Designing a minibinder for the UPF0102 protein A2365_01075

Target, UPF0102 protein A2365_01075 from the Parcubacteria group (possibly one domain of it): MDGKKKKNNKKLGKIGEEMAEDFLKKKGYDVVDRNFRTKWGEIDLVCRKKDVIIFVEVKTRIGEKFGLPEDAFNKDKMFRLRRNADAYMAFNAKQFSSYKIEGVCIVMDERELDRARRIDHYEDLN

Starting binder, 66 residues: DFEIVAGVIEGGPEQLKRKNAEKFLKKLENFINNFIARGASKEEAKILRKKFEELIKEYEKLKAEQ

Modelled complex:
């Protein structure tokens, strides 16, 4: 089986999350959990930097064709993220007193779907 | 908060697919028991225990398929 075809058939979301994780690690984030799920949905990445837990929503897009960053983090999504964050803090991280919510948008190359054109990081979505 | 505890249980099926499912379930059991001990109503406790039992059954099914 052609390895290039297997790469092209991978779920775009998984590839984007891996890129976001690598990006955040290079910025000094410690990735401590992934894909935490409750009734309100999924938290893509849970990170720590110093004494703060940071919940990261990862968005993957192909080229500049789809939506602006603000469309990706609408009011309804932020409500669910906050509920999920509260659940995570109560369940996994009660020794921490604060958290932040951030976003990472991976803009994939239209010709090579395993390659990012740009990574946008939004550090203040609370 | 009842909704927080219920919400974690309801996300549980996805957590069972992970490497440390048994550790998650033990932690969740403690989390539920602590909430109930802090003054959950009889109805709340019944609901949470039922949800947890259903999650345990799902885990046992997944484990048997390995």
């Amino acid at each position: 089986m052609d390895g290039k075809k297997k790469k092209n058939n991978k779920k775009l979301g998984k590839i984007g999350e891996e890129m976001a994780e690598d990006f955040l690690k290079k910025k000094g984030y410690d990735v401590v959990d992934r894909n935490f799920r409750t009734k309100w949905g999924e938290i893509d990445l849970v990170c720590r930097k110093k004494d703060v837990i940071i919940f990261v929503e990862v968005k993957t897009r192909i080229g500049e064709k789809f939506g602006l960053p603000e469309d990706a983090f609408n009011k309804d999504k932020m409500f669910r993220l906050r509920r999920n964050a509260d659940a995570y803090m109560a369940f996994n991280a009660k020794q921490f007193s604060s958290y932040k919510i951030e976003g990472v948008c991976i803009v994939m190359d239209e010709r090579e779907l395993d390659r990012a054109r740009r990574i946008d990081h939004y550090e203040d979505l609370n | 908060d009842f909704e927080i505890v219920a919400g974690v249980i309801e996300g549980g099926p996805e957590q069972l697919k992970r490497k440390n499912a048994e550790k998650f379930l033990k932690k969740l059991e403690n989390f539920i028991n602590n909430f109930i001990a802090r003054g959950a109503s009889k109805e709340e406790a019944k609901i949470l225990r039922k949800k947890f039992e259903e999650l345990i059954k799902e885990y046992e099914k997944l484990k048997a398929e390995q």

The site combines a strand and loop of the target, R34 to W40, with a helical stretch that includes D86, A87, A90, F91 and N92. The binder's first helix runs along the loop and reaches the helical stretch, while its second helix gathers around target F91. All structures and effects on binding here are a prediction model's plausible guesses, not measurements.

Every mutation is in the binder. Each variant is built on and compared with the current lead, initially the starting binder.

1. Problem: G11, in the first helix, only grazes target R37, T38 and K39. Suppose G11Q were introduced. What would happen to binding? Solution: It would probably weaken sharply, and the mutation is dropped. The model cannot place the variant reliably. Glycine likely lets the helix approach the loop more closely than a glutamine side chain allows.

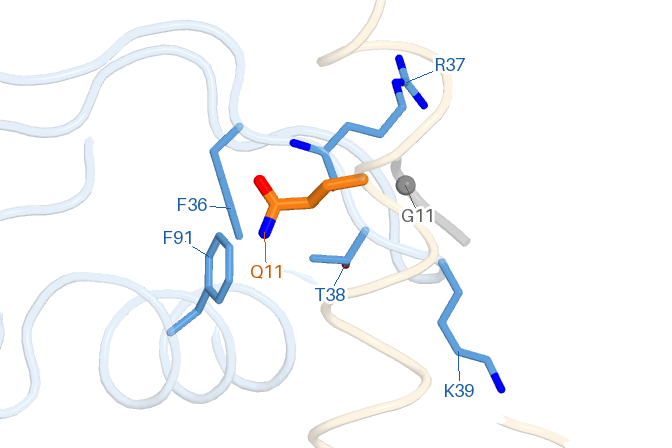
G11Q laid onto the earlier design's pose near target R37, T38 and K39, with the old residue gray, the new one orange and the target's residues blue. Dashes in these pictures mark polar contacts in a single prediction; the description keeps to bonds found in a majority of the models.

2. Problem: The same glycine, skimming target R37 to K39, becomes alanine. Briefly: G11A and binding? Solution: Predicted to impair it, though less than glutamine does, and the lead stands. The binding position is again uncertain. Even a methyl group appears to be too much here.

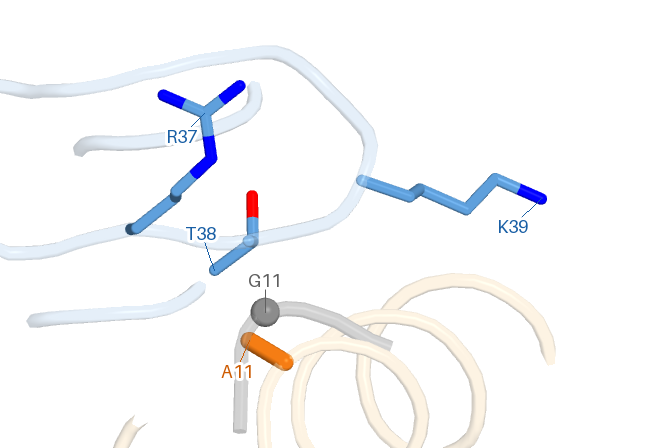
G11A beside target R37, T38 and K39.

3. Problem: Q15, in the first helix, brushes target N35, F36 and R37. How would binding shift if the binder took on Q15M? Solution: It would probably strengthen, and this variant becomes the lead. M15 settles against target F36 and R37. A flexible, nonpolar side chain presumably suits the aromatic ring and arginine's hydrocarbon stem better than an amide does.

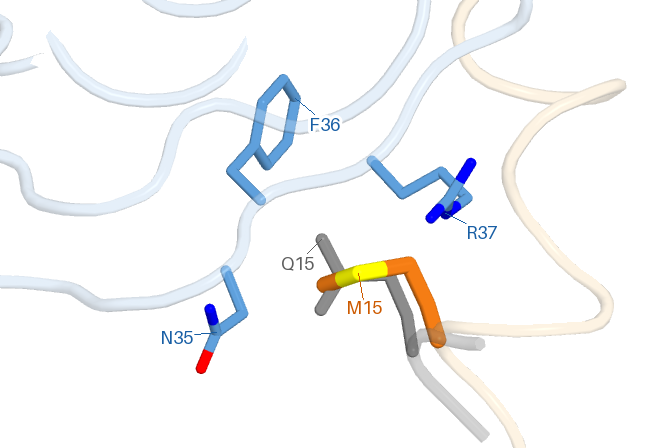
Q15M with target N35, F36 and R37.

4. Problem: R18, in a binder loop, hydrogen-bonds to the backbone of target R34 and N35 and rests on N35. In the second helix, K27 and L28 lie against target F91, and K27 also touches and hydrogen-bonds to N92. Suppose R18Q/K27Q/L28H were introduced. What would happen? Solution: Binding would likely weaken greatly, so the set is discarded. No dependable arrangement emerges. A polar histidine may be a poor partner for F91, but the three effects cannot be separated.

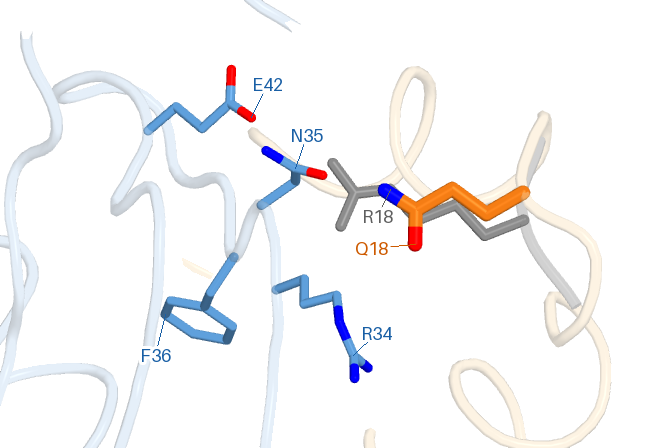
R18Q, one of the three mutations, near target R34, N35, F36 and E42.

5. Problem: The backbone of G7, in the first helix, hydrogen-bonds to the backbone of target K39. Briefly: G7Y and binding? Solution: Predicted to impair it severely, leaving the lead unchanged. The model is unsure where the variant sits. That hydrogen bond needs the two main chains close together, and a tyrosine ring probably holds them apart.

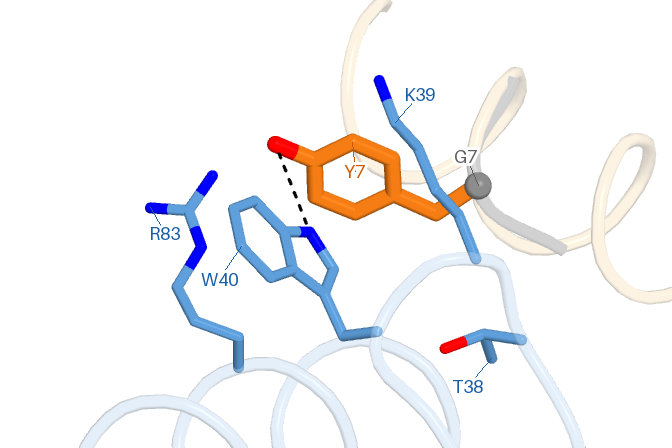
G7Y among target T38, K39, W40 and R83.

6. Problem: I4, in the first helix, nestles against target W40, D86 and A87. How would binding shift with I4V? Solution: It would likely weaken, so isoleucine stays. V4 keeps A87 but loses W40 and D86. One carbon shorter, valine seems unable to span the space between the target's loop and helix.

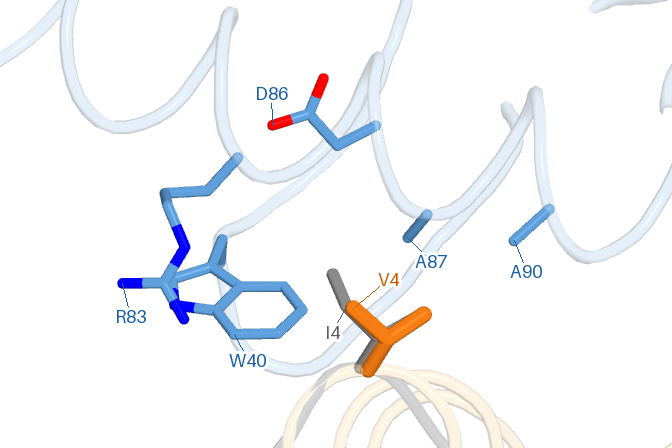
I4V with target W40, D86 and A87.

7. Problem: G7 makes its main-chain hydrogen bond with target K39. Suppose G7I were introduced. What would happen to binding? Solution: It would probably fall steeply, and glycine is retained. No trustworthy complex is predicted. With an aromatic and a branched side chain faring alike, lack of room is the likely cause.

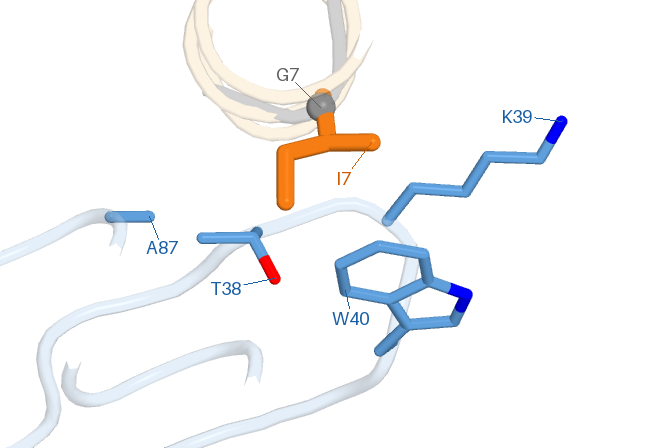
G7I near target T38, K39, W40 and A87.

8. Problem: R18 bonds to the backbone of target R34 and N35. In the second helix, F24 leans on target F91, and F31 on A90 and F91. Briefly: R18L/F24N/F31G and binding? Solution: Predicted to impair it heavily, and none is kept. The variant has no well-defined placement. Leucine's side chain cannot hydrogen-bond, and two rings vanish from around F91. Glycine may also loosen the helix, and any of these changes could contribute.

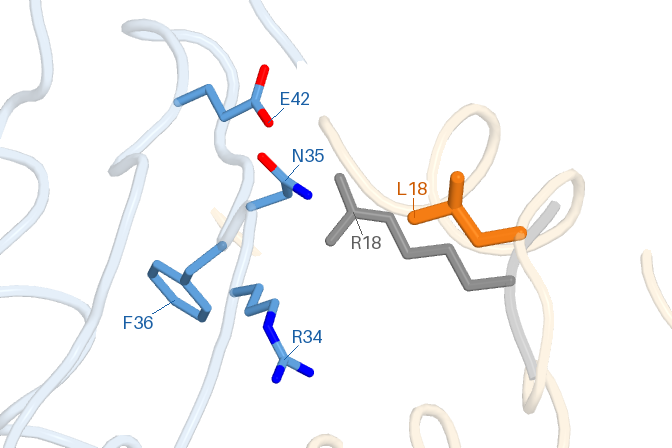
R18L, one of the three mutations, near target R34, N35 and F36.

9. Problem: E3, early in the first helix, forms a salt bridge with target K39. How would binding shift with E3D? Solution: It would probably strengthen, and D3 joins M15 in the lead. D3 makes only light contact with target K39, W40 and R83, so the contacts do not explain the gain. The shorter acid may simply sit well near both positive charges.

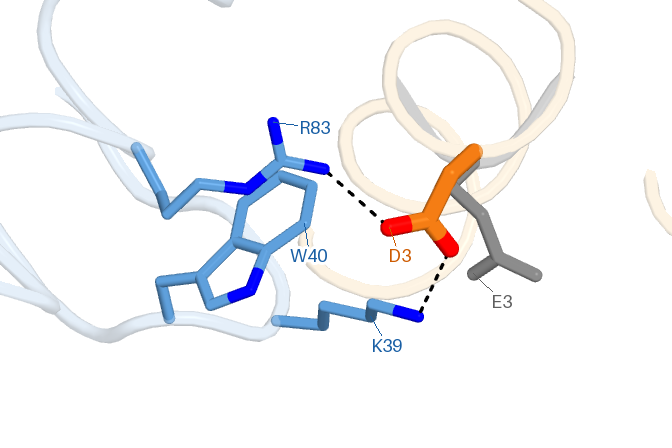
E3D with target K39, W40 and R83.

10. Problem: V8, in the first helix, rests against target F91. Suppose V8L were introduced. What would happen to binding? Solution: It would likely weaken, and the lead is unchanged. L8 reaches target F36 and A87 as well as F91, while binder K27 stops resting on target N92. Leucine's shape may nudge the helices out of their fit, so touching more of the target need not help.

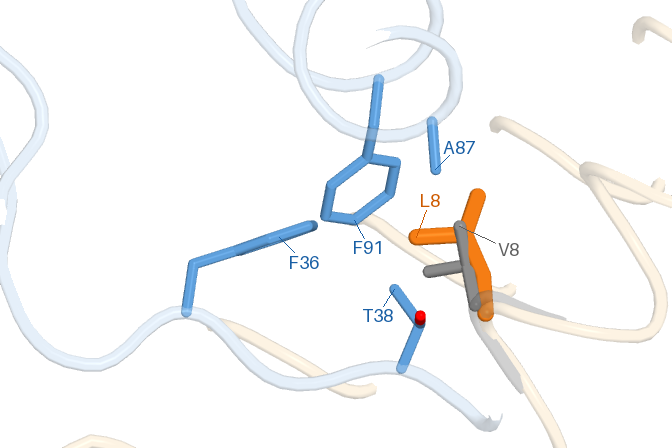
V8L among target F36, T38, A87 and F91.

11. Problem: K27 lies against target F91 and N92 and hydrogen-bonds to N92. Briefly: K27D and binding? Solution: Little or no predicted effect, and the lead keeps lysine. D27 still touches F91 but gives up N92. This suggests that neither the hydrogen bond nor the positive charge contributes much.

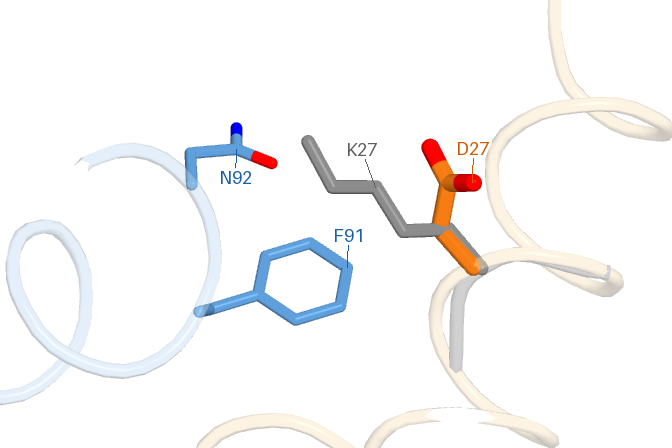
K27D beside target F91 and N92.

12. Problem: E10, in the first helix, lies along target K39. How would binding shift with E10N? Solution: It would probably weaken a great deal, so glutamate stays. The model finds no convincing way to seat the variant. Asparagine is shorter, uncharged and less favorable in a helix, so it may cost contact with the lysine, attraction to it or helix stability.

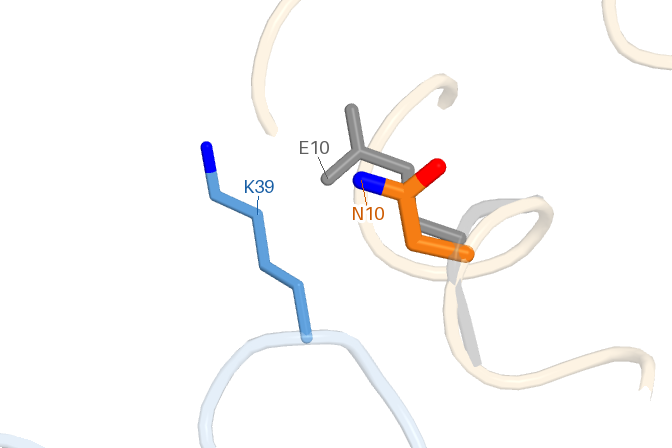
E10N beside target K39.

13. Problem: V8 touches target F91, and R18 in the current lead hydrogen-bonds to the backbone of target N35. I56, in the third helix, has no lasting target contact. Suppose V8I/R18Q/I56K were introduced. What would happen? Solution: Binding would likely improve, and all three mutations enter the lead. I8 meets target A87 as well as F91, Q18 preserves the bond to N35, and K56 forms no stable contact. Isoleucine may add bulk while keeping valine's branching near the backbone, which leucine lacks, but no single mutation can be credited. The tolerance of Q18 here also points suspicion in variant 4 toward K27Q or L28H.

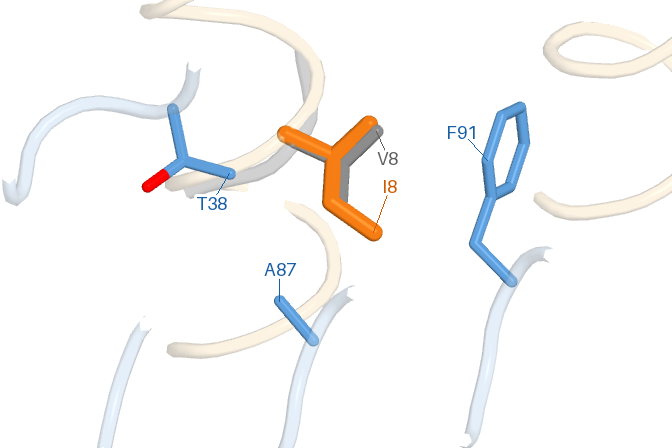
V8I, one of the three mutations, with target T38, A87 and F91.

14. Problem: I4 sits against target W40, D86 and A87, and F31 against A90 and F91. N20, in a binder loop, makes no consistent target contact. Briefly: I4L/N20D/F31L and binding? Solution: Predicted to impair it, so the lead stands. L4 keeps isoleucine's partners and adds target R83, D20 stays out of steady contact, and L31 holds F91 but loses A90. That loss is a plausible cause, though the other mutations may share the blame.

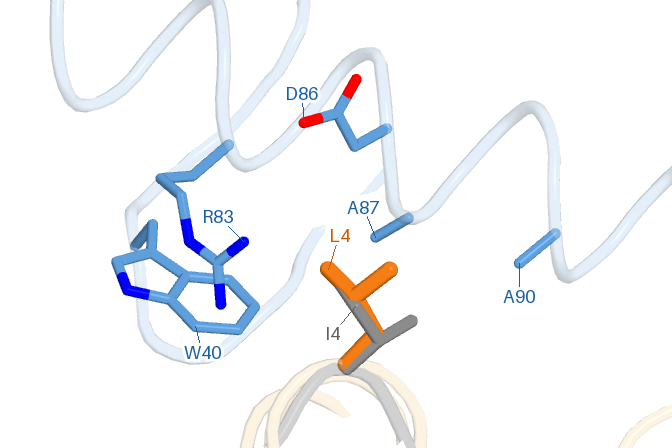
I4L, one of the three mutations, with target W40, R83, D86 and A87.

15. Problem: I4 occupies the space by target W40, D86 and A87. How would binding shift with I4K? Solution: It would likely weaken drastically, and the mutation is dropped. The variant cannot be positioned with any certainty. Although D86 offers an opposite charge, lysine probably replaces snug nonpolar packing with a partly buried charge, near the target's positive R83.

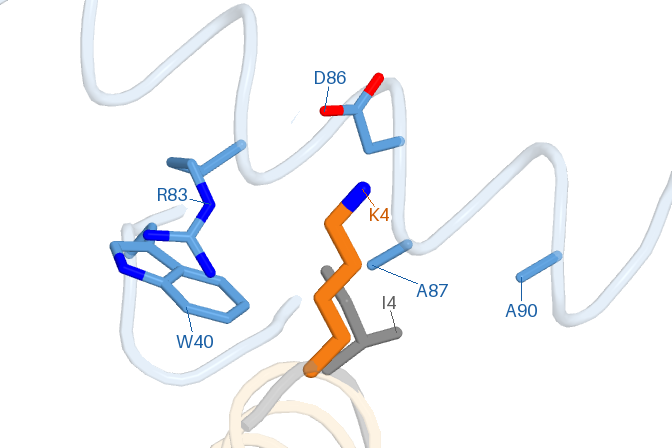
I4K laid onto the earlier design's pose near target W40, R83, D86 and A87.

16. Problem: L28, in the second helix, presses against target F91. Suppose L28F were introduced. What would happen to binding? Solution: It would probably weaken sharply, so leucine remains. F28 still meets F91, but binder F31 now touches target K94 and binder I4 loses target D86. Changes that far apart suggest that the larger ring shifts the whole binder.

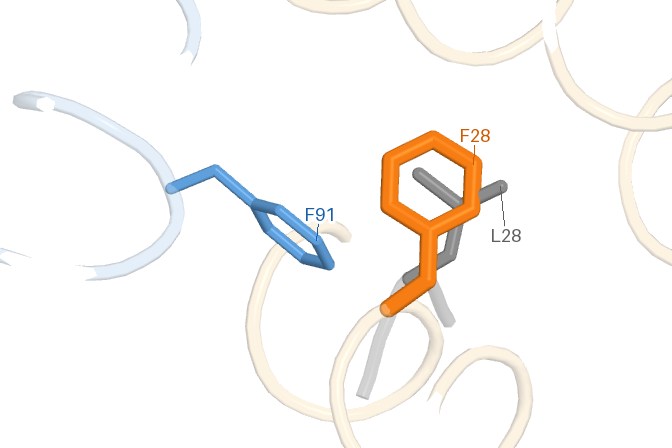
L28F beside target F91.

17. Problem: F31 covers target A90 and F91. Briefly: F31Y and binding? Solution: Predicted to impair it, and phenylalanine is kept. Y31 touches the same residues, so the contacts offer no explanation. The added hydroxyl may be costly to bury without a hydrogen-bonding partner.

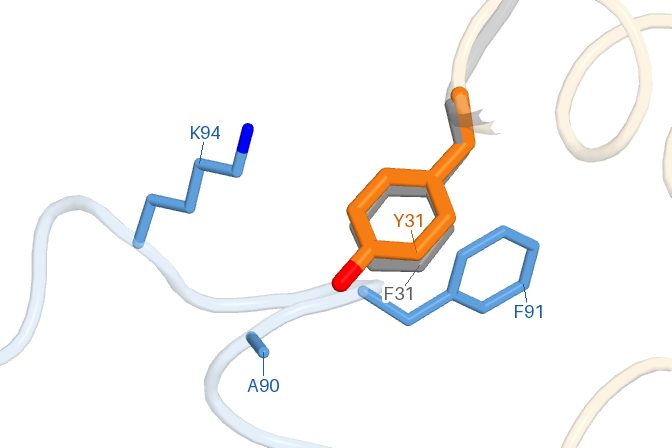
F31Y near target A90, F91 and K94.

The best design overall is variant 13, which carries E3D/V8I/Q15M/R18Q/I56K relative to the start.

Final binder: DFDIVAGIIEGGPEMLKQKNAEKFLKKLENFINNFIARGASKEEAKILRKKFEELKKEYEKLKAEQ

Its predicted binding is far better than the starting binder's, and the interface is modelled with confidence. In this complex, D3 forms salt bridges with target K39 and R83 and rests against W40.

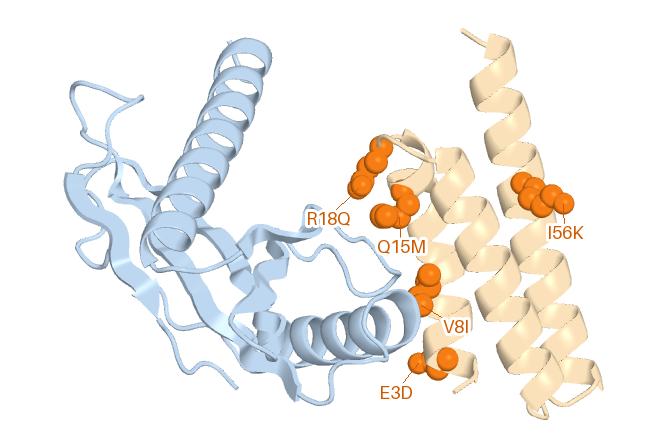
The final complex, with the target pale blue, the binder pale orange and the side chains that differ from the start as orange spheres.

What does this target want from a binder? Along the target's loop, the predictions favor a closely fitting helix with glycine at binder positions 7 and 11, and every side chain tried at either is unfavorable. They favor acids near target K39, with aspartate at 3 and glutamate rather than asparagine at 10. Methionine is preferred to glutamine at 15, over target F36 and R37. At 18, arginine or glutamine can bond to the backbone of target N35.

On the helical side, the predictions favor nonpolar side chains of the right size and shape. Isoleucine at 4 fits against target W40, D86 and A87, where valine seems too short and lysine too polar. Target F91 is surrounded by binder I8, F24, L28 and F31, although the benefit of I8 and the need for F24 are seen only in combined mutations. Position 27 appears more forgiving, since it accepts a reversal of charge. Around F91, the predictions argue against leucine at 8, phenylalanine at 28 and tyrosine at 31, even though each keeps contact with that ring.